# A minibinder at the surface of a MazG domain

The target is the NTP pyrophosphohydrolase MazG putative catalytic core domain-containing protein from Oscillatoriales.

Target sequence: MNLAEYQQQAEKTYQPPSNLENSLAYITWVLGVSAKAGELSWRVTQLINESDGEMDYQTTLQIMDVMGFILWNMSQLASELKINLSDIAVSNLQKVAQLDNP

Starting binder sequence: MSTFEKVLDFIDNNSDDPEVALEKALEKLKEAIEAGELSKKDIIELILYINAKFATLGPPEFAEYVQEKAIEVLAEYFSEENQ

This is the structural model for those sequences.
Amino acid sequence: MNLAEYQQQAEKTYQPPSNLENSLAYITWVLGVSAKAGELSWRVTQLINESDGEMDYQTTLQIMDVMGFILWNMSQLASELKINLSDIAVSNLQKVAQLDNP
Amino acid sequence: MSTFEKVLDFIDNNSDDPEVALEKALEKLKEAIEAGELSKKDIIELILYINAKFATLGPPEFAEYVQEKAIEVLAEYFSEENQ
Repeated sequence: MNLAEYQQQAEKTYQPPSNLENSLAYITWVLGVSAKAGELSWRVTQLINESDGEMDYQTTLQIMDVMGFILWNMSQLASELKINLSDIAVSNLQKVAQLDNP
Repeated sequence: MSTFEKVLDFIDNNSDDPEVALEKALEKLKEAIEAGELSKKDIIELILYINAKFATLGPPEFAEYVQEKAIEVLAEYFSEENQ
């Protein structure tokens, strides 16, 4: 599955708050990204506290699941803003590849 | 201090357990909104701040609860019916 195909499938799962003003719907996806980033941070903190930072298979699966929800929220935000997820990826790789980043 | 800054200061200086602190933060926000003391920009910024701050303070179930409450407040004060 490529990013464009993922974005199309993710749009079928879109469930915004029914009464929220349409011009503010994009904020719900921003809230979701922040919430899942917090969960990611918490799971790493628990790994440090419980396993001295040593990665294990169960923690890897939990992180993968959280990363999936971060991706889902970013994809829904992109769709809300009428941006192709694939274009975001290409633009970012071009910036990362720059040797001089003023 | 502006009301926005007073609400932020209240949230930042609360030493309660995260679940109690979240409840007090949301209550303080709602009181300030209903008093007419916050602009639309201020309300959205405080919702974003509360969500980001509290999402890191507990287990995944708490982060989900924080997000749910943030969306609930957003929808309550910025619904299509209130335009």

All structures and binding effects described here are predicted by computation, and none has been measured in a laboratory.

## The faces of binder helices 3 and 4

Against the target, the K40M, I47M, A55L variant is predicted to perform worse than the parent sequence, here the starting binder. In the parent's helix 3, Lys40 forms a salt bridge with target Glu21, Ile47 rests against target Leu31, and Ala55 meets target Ala35. The variant cannot be docked reliably. Methionine cannot supply the salt bridge, and leucine may crowd a space suited to alanine, but either explanation is an inference. The mutations are discarded.

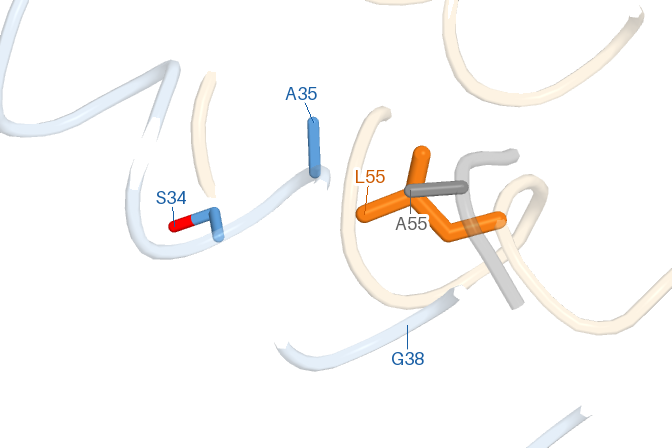
A55L is shown near target Ser34, Ala35 and Gly38, with the old side chain in gray, the new one in orange and target residues in blue. Dashes in these pictures mark polar contacts in a single prediction; the discussion ignores those that don't recur across predictions.

With V20E and Q67E installed, the binder is expected to bind about as well as the parent sequence. Binder position 20, in helix 2, makes no lasting target contact in either form. In helix 4, Gln67 touches target Gly32 and Ala35, whereas the similarly sized Glu67 touches target Leu31 and Ala35. The exchange appears tolerated, and the parent stays.

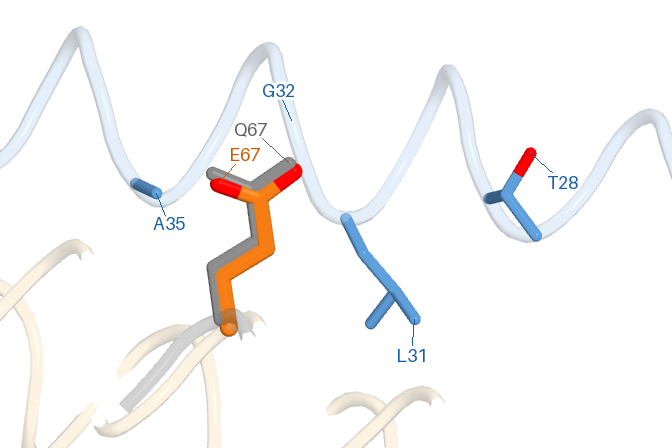
Q67E is shown with target Thr28, Leu31, Gly32 and Ala35.

## The interface margins

In terms of predicted binding, D17E, T56P and A75V together improve on the parent sequence and are carried forward. In the loop connecting helices 3 and 4, Thr56 only grazes target Gly38, while Pro56 settles against it. In helix 4, Ala75 skims target Asn19 and Leu20, while the larger Val75 engages target Pro17 and Leu20. These snug nonpolar contacts plausibly outweigh binder Glu80's lost contacts with target Glu21 and Asn22. Binder position 17 remains outside the interface.

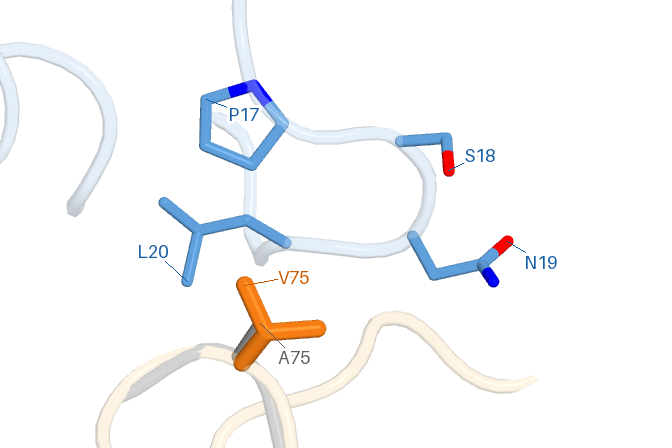
A75V is shown with target Pro17, Ser18, Asn19 and Leu20.

A variant carrying L57V, P59V and E80Y is predicted to underperform the parent sequence and is set aside. Val57 gives up leucine's faint contact with target Trp42, although Val59 meets that ring as proline does. In the binder's C-terminal tail, Glu80 makes a backbone-to-backbone hydrogen bond with target Asn19, which Tyr80 merely brushes. The aromatic ring may displace the tail from its pairing position.

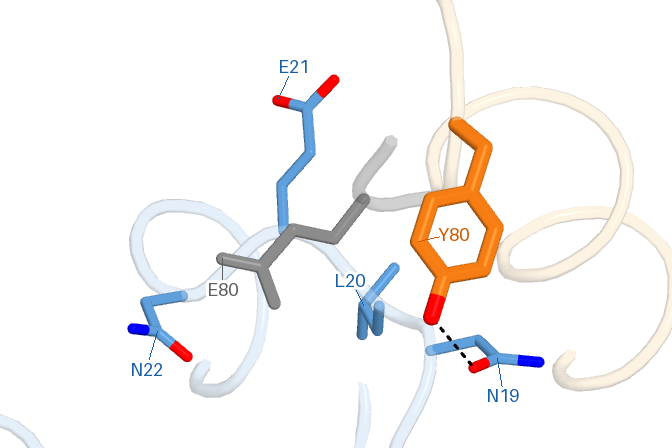
E80Y is shown with target Asn19, Leu20, Glu21 and Asn22.

## Around target Glu21 and Leu31

K40R, Q67E and A70M likely make the binder tighter than the parent sequence in the prediction, and all are adopted. Arg40 keeps the salt bridge to target Glu21, without lysine's contact with target Leu24. Glu67 again shifts from target Gly32 to Leu31, Met70 offers that leucine more nonpolar surface than alanine can, and binder Glu80 gains target Leu20. Since Q67E made little difference alongside V20E, arginine and methionine are the likelier contributors.

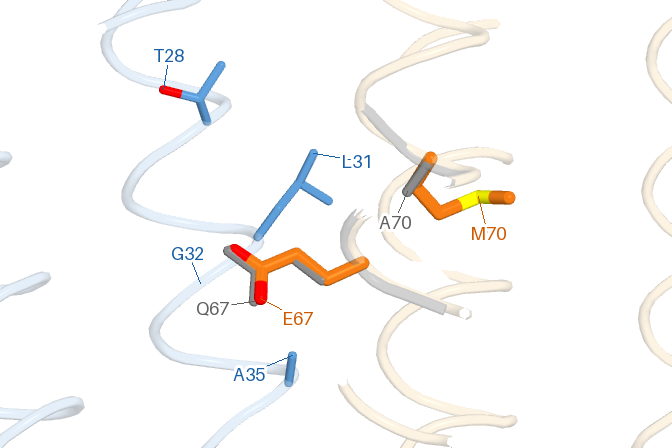
Q67E and A70M are shown with target Thr28, Leu31, Gly32 and Ala35.

Against the target, the R40L, L57V, E80F form is predicted to perform far worse than the parent sequence and is dropped. No dependable bound structure emerges. Leucine cannot replace Arg40's salt bridge to target Glu21, and phenylalanine may disturb the backbone pairing of Glu80 with target Asn19. Both ties hold the same end of the interface, so weakening them together could be costly. Valine also shortens a side chain that only just reaches target Trp42.

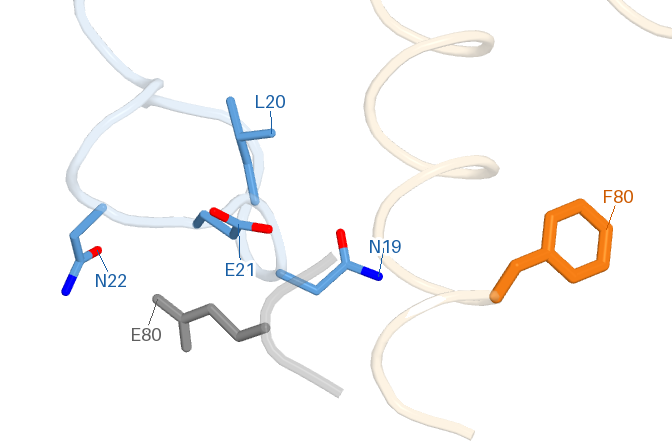
E80F, with the variant laid onto the parent's pose, is shown with target Asn19, Leu20, Glu21 and Asn22.

With E67P and F78I installed, the binder is expected to be inferior to the parent sequence, which is retained. Pro67 still meets target Leu31 and Ala35, but proline lacks an amide hydrogen and may distort helix 4. Ile78 preserves phenylalanine's contact with target Leu24 yet loses its backbone hydrogen bond to target Glu21. Binder Glu80 also releases target Asn19 and Leu20, and binder Leu48 leaves target Leu31, suggesting a wider shift in fit.

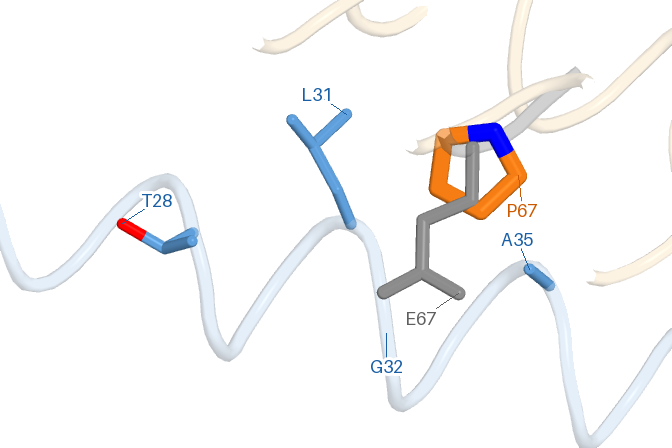
E67P is shown with target Thr28, Leu31, Gly32 and Ala35.

For predicted binding, N51V with L74S is a step backward from the parent sequence and is not kept. Asn51 in helix 3 hydrogen-bonds to the backbone of target Leu31. Valine cannot, although it reaches target Ser34 and Ala35 as well as Leu31. In helix 4, the small, polar Ser74 gives up leucine's close fit with target Leu20 and Ile27. New contacts from binder Leu48 and Phe78 apparently fail to compensate.

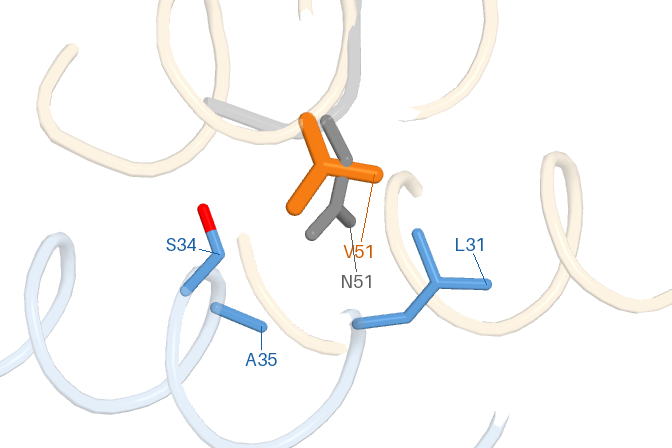
N51V is shown with target Leu31, Ser34 and Ala35.

A variant carrying R40K, P59A and F78W is predicted to fall far below the parent sequence and is discarded. Yet Lys40 retains the salt bridge to target Glu21, Ala59 still meets target Trp42, and Trp78 keeps its backbone bond to target Glu21. Binder Leu74 loses target Leu20, and binder Val75 shifts from target Pro17 to Leu20, perhaps to accommodate the larger ring. These modest changes do not explain so large a decline.

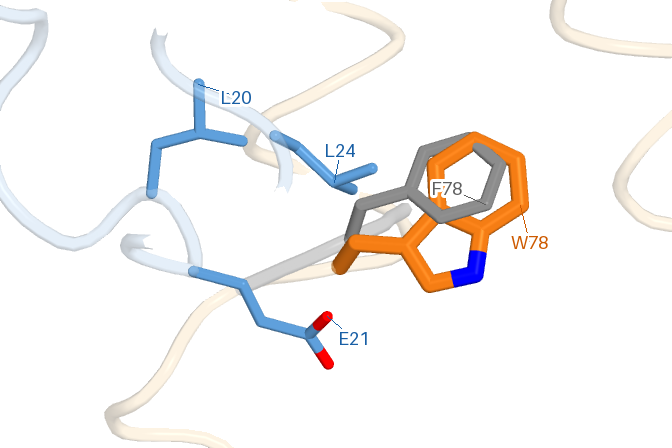
F78W is shown with target Leu20, Glu21 and Leu24.

E67K and M70I are predicted to make the binder far looser than the parent sequence, which stays. Both replaced residues lie against target Leu31, and the variant has no reliable docking position. Lysine reverses the charge at binder position 67, while isoleucine brings branching close to the backbone at 70. Either could upset the fit over this shared leucine.

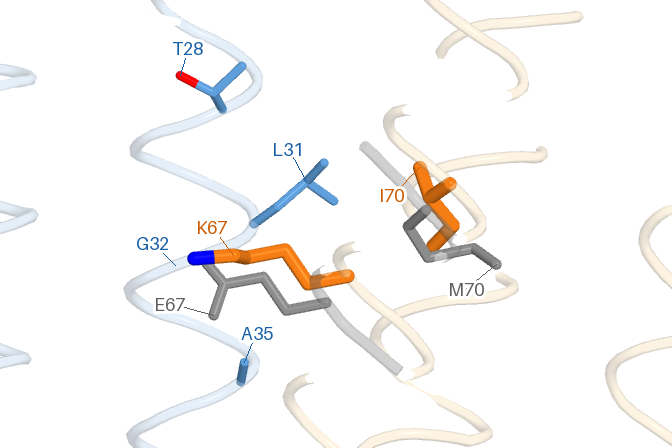
E67K and M70I are shown with target Thr28, Leu31, Gly32 and Ala35.

## The binder's connecting loop and tail

Against the target, the P59G, E80K form is predicted to perform better than the parent sequence and replaces it. Lys80 keeps the backbone pairing with target Asn19 and adds hydrogen bonds to target Asn22 and the backbone of target Ser18. Its long, flexible, positive side chain may suit this polar loop, which includes the acidic target Glu21. Gly59 largely withdraws from target Trp42, and binder Leu48 leaves target Leu31. The tail offers the clearer explanation, though glycine's flexibility could also help.

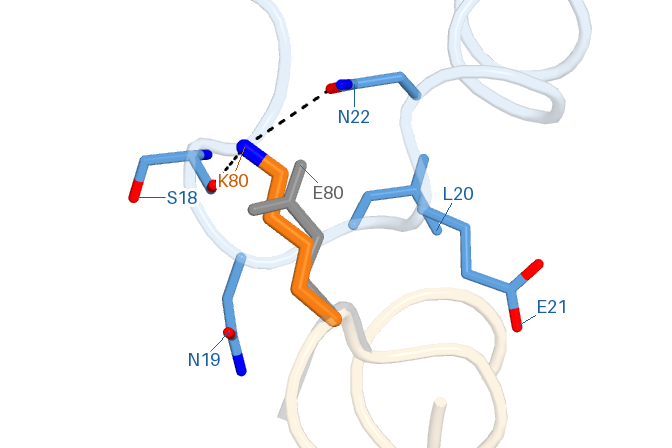
E80K is shown with target Ser18, Asn19, Leu20, Glu21 and Asn22.

With R40K, P56L and Q83D installed, the binder is expected to be far inferior to the parent sequence, and the mutations are dropped. Lys40 maintains the salt bridge, but Leu56 trades proline's close fit at target Gly38 for glancing contacts with target Gly38, Ser41 and Trp42. Asp83 loses glutamine's contact with target Glu21, possibly through charge repulsion. Binder Leu74 also loses target Leu20, as in the previous R40K variant.

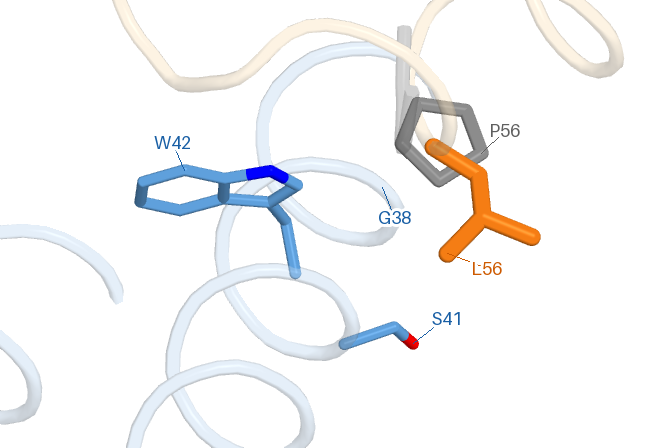
P56L is shown with target Gly38, Ser41 and Trp42.

In predicted binding, G58H with P60L marks a retreat from the parent sequence and is not adopted. His58 gains a backbone hydrogen bond to target Trp42, which glycine only grazes. However, Pro60, at the start of helix 4, sits firmly against target Glu39 and Trp42, whereas Leu60 touches them only lightly. Proline's rigid fit, or glycine's freedom to turn, may matter more than the added bond.

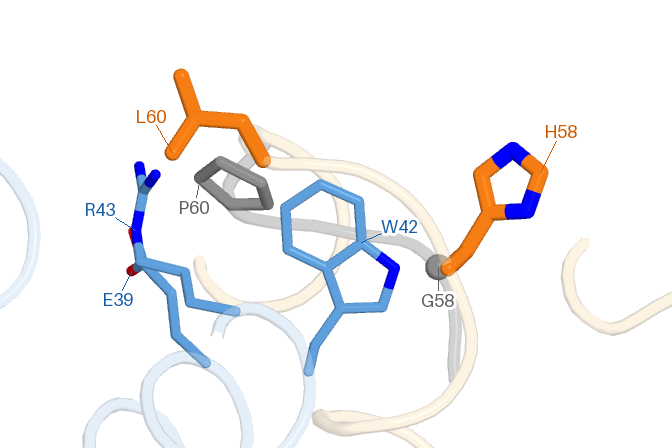
P60L and G58H are shown with target Glu39, Trp42 and Arg43.

A variant carrying E64D and K80I is predicted to roughly match the parent sequence, which remains in place. In helix 4, Glu64 hardly reaches target Lys36, while Asp64 forms a salt bridge with it but also approaches the like-charged target Glu39. Ile80 preserves the backbone pairing with target Asn19 and loses lysine's bonds to target Ser18 and Asn22. Gains and losses may cancel, and the tail evidently tolerates a nonpolar residue here.

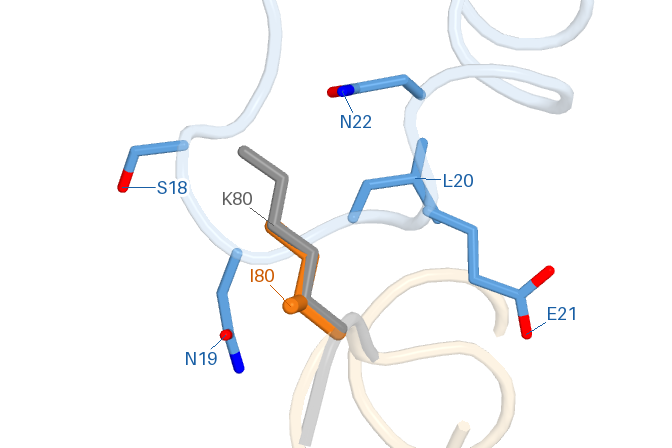
K80I is shown with target Ser18, Asn19, Leu20, Glu21 and Asn22.

L57Y and S79N are predicted to leave the binder looser than the parent sequence and are set aside. Tyr57 contacts target Trp42 as faintly as leucine does. Asn79 lies closer against target Asn19 than serine does, but neighboring binder Lys80 loses its hydrogen bond to target Asn22. A rearranged tail is one possible cause, though these small changes leave the result largely unexplained.

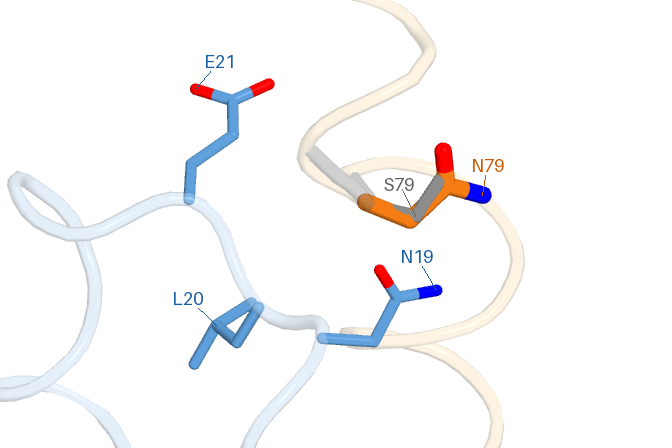
S79N is shown with target Asn19, Leu20 and Glu21.

## Helix 4 at target Leu20 and Ile27

Against the target, the F62L, L74M form is predicted to perform better than the parent sequence, and both mutations are kept. Binder position 62 has no persistent target contact before or after. Met74 meets target Leu20 and Ile27 as leucine does, and binder Ile71 gains target Pro17. Flexible, unbranched methionine may let helix 4 settle more closely, although an indirect effect of Leu62 cannot be excluded.

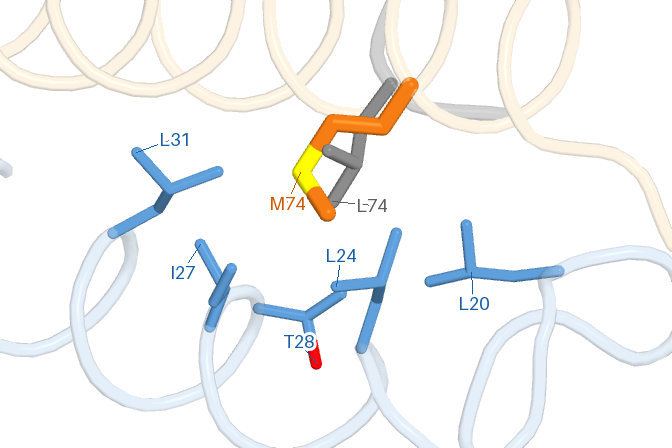
L74M is shown with target Leu20, Leu24, Ile27, Thr28 and Leu31.

## The interface as a whole

This variant is the best overall, with a confidently modelled interface and far better predicted binding than the starting binder. It carries D17E, K40R, T56P, P59G, F62L, Q67E, A70M, L74M, A75V and E80K.

Final binder sequence: MSTFEKVLDFIDNNSDEPEVALEKALEKLKEAIEAGELSRKDIIELILYINAKFAPLGGPELAEYVEEKMIEVMVEYFSKENQ

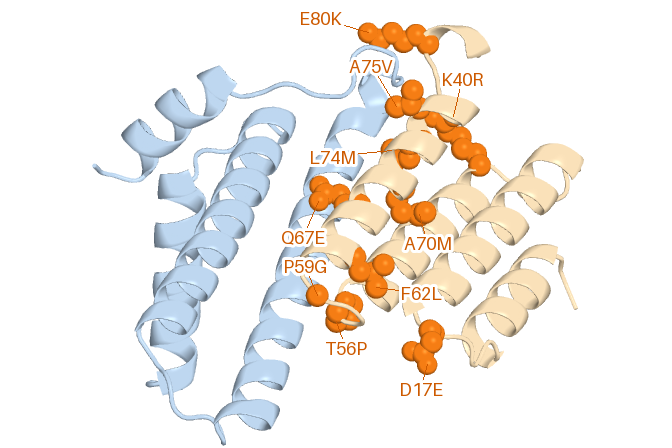
The whole final complex is shown with the target in pale blue, the binder in pale orange and side chains that differ from the start as orange spheres.

Because mutations come in groups, individual preferences remain inferences. The predictions favor a nonpolar center: binder Ile47 and Met70 cover target Leu31, while Ile44, Ile71, Met74, Val75 and Phe78 spread across target Pro17, Leu20, Leu24 and Ile27. Binder Asn51 adds a hydrogen bond to the target backbone, and Glu67 lies along the same target helix. Toward target Ala35, Gly38 and Trp42, the favored side chains are compact: binder Ala55, Pro56 and Pro60.

At the other end, the predictions favor a positive residue at binder position 40, preferably arginine, opposite target Glu21. They also favor backbone pairing from binder positions 78 and 80 to target Glu21 and Asn19, with Lys80 supplying further hydrogen bonds. They disfavor variants with an uncharged residue at binder position 40, leucine at 55, 56 or 60, proline or lysine at 67, serine at 74, isoleucine or tryptophan at 78, an aromatic ring at 80, or aspartate at 83.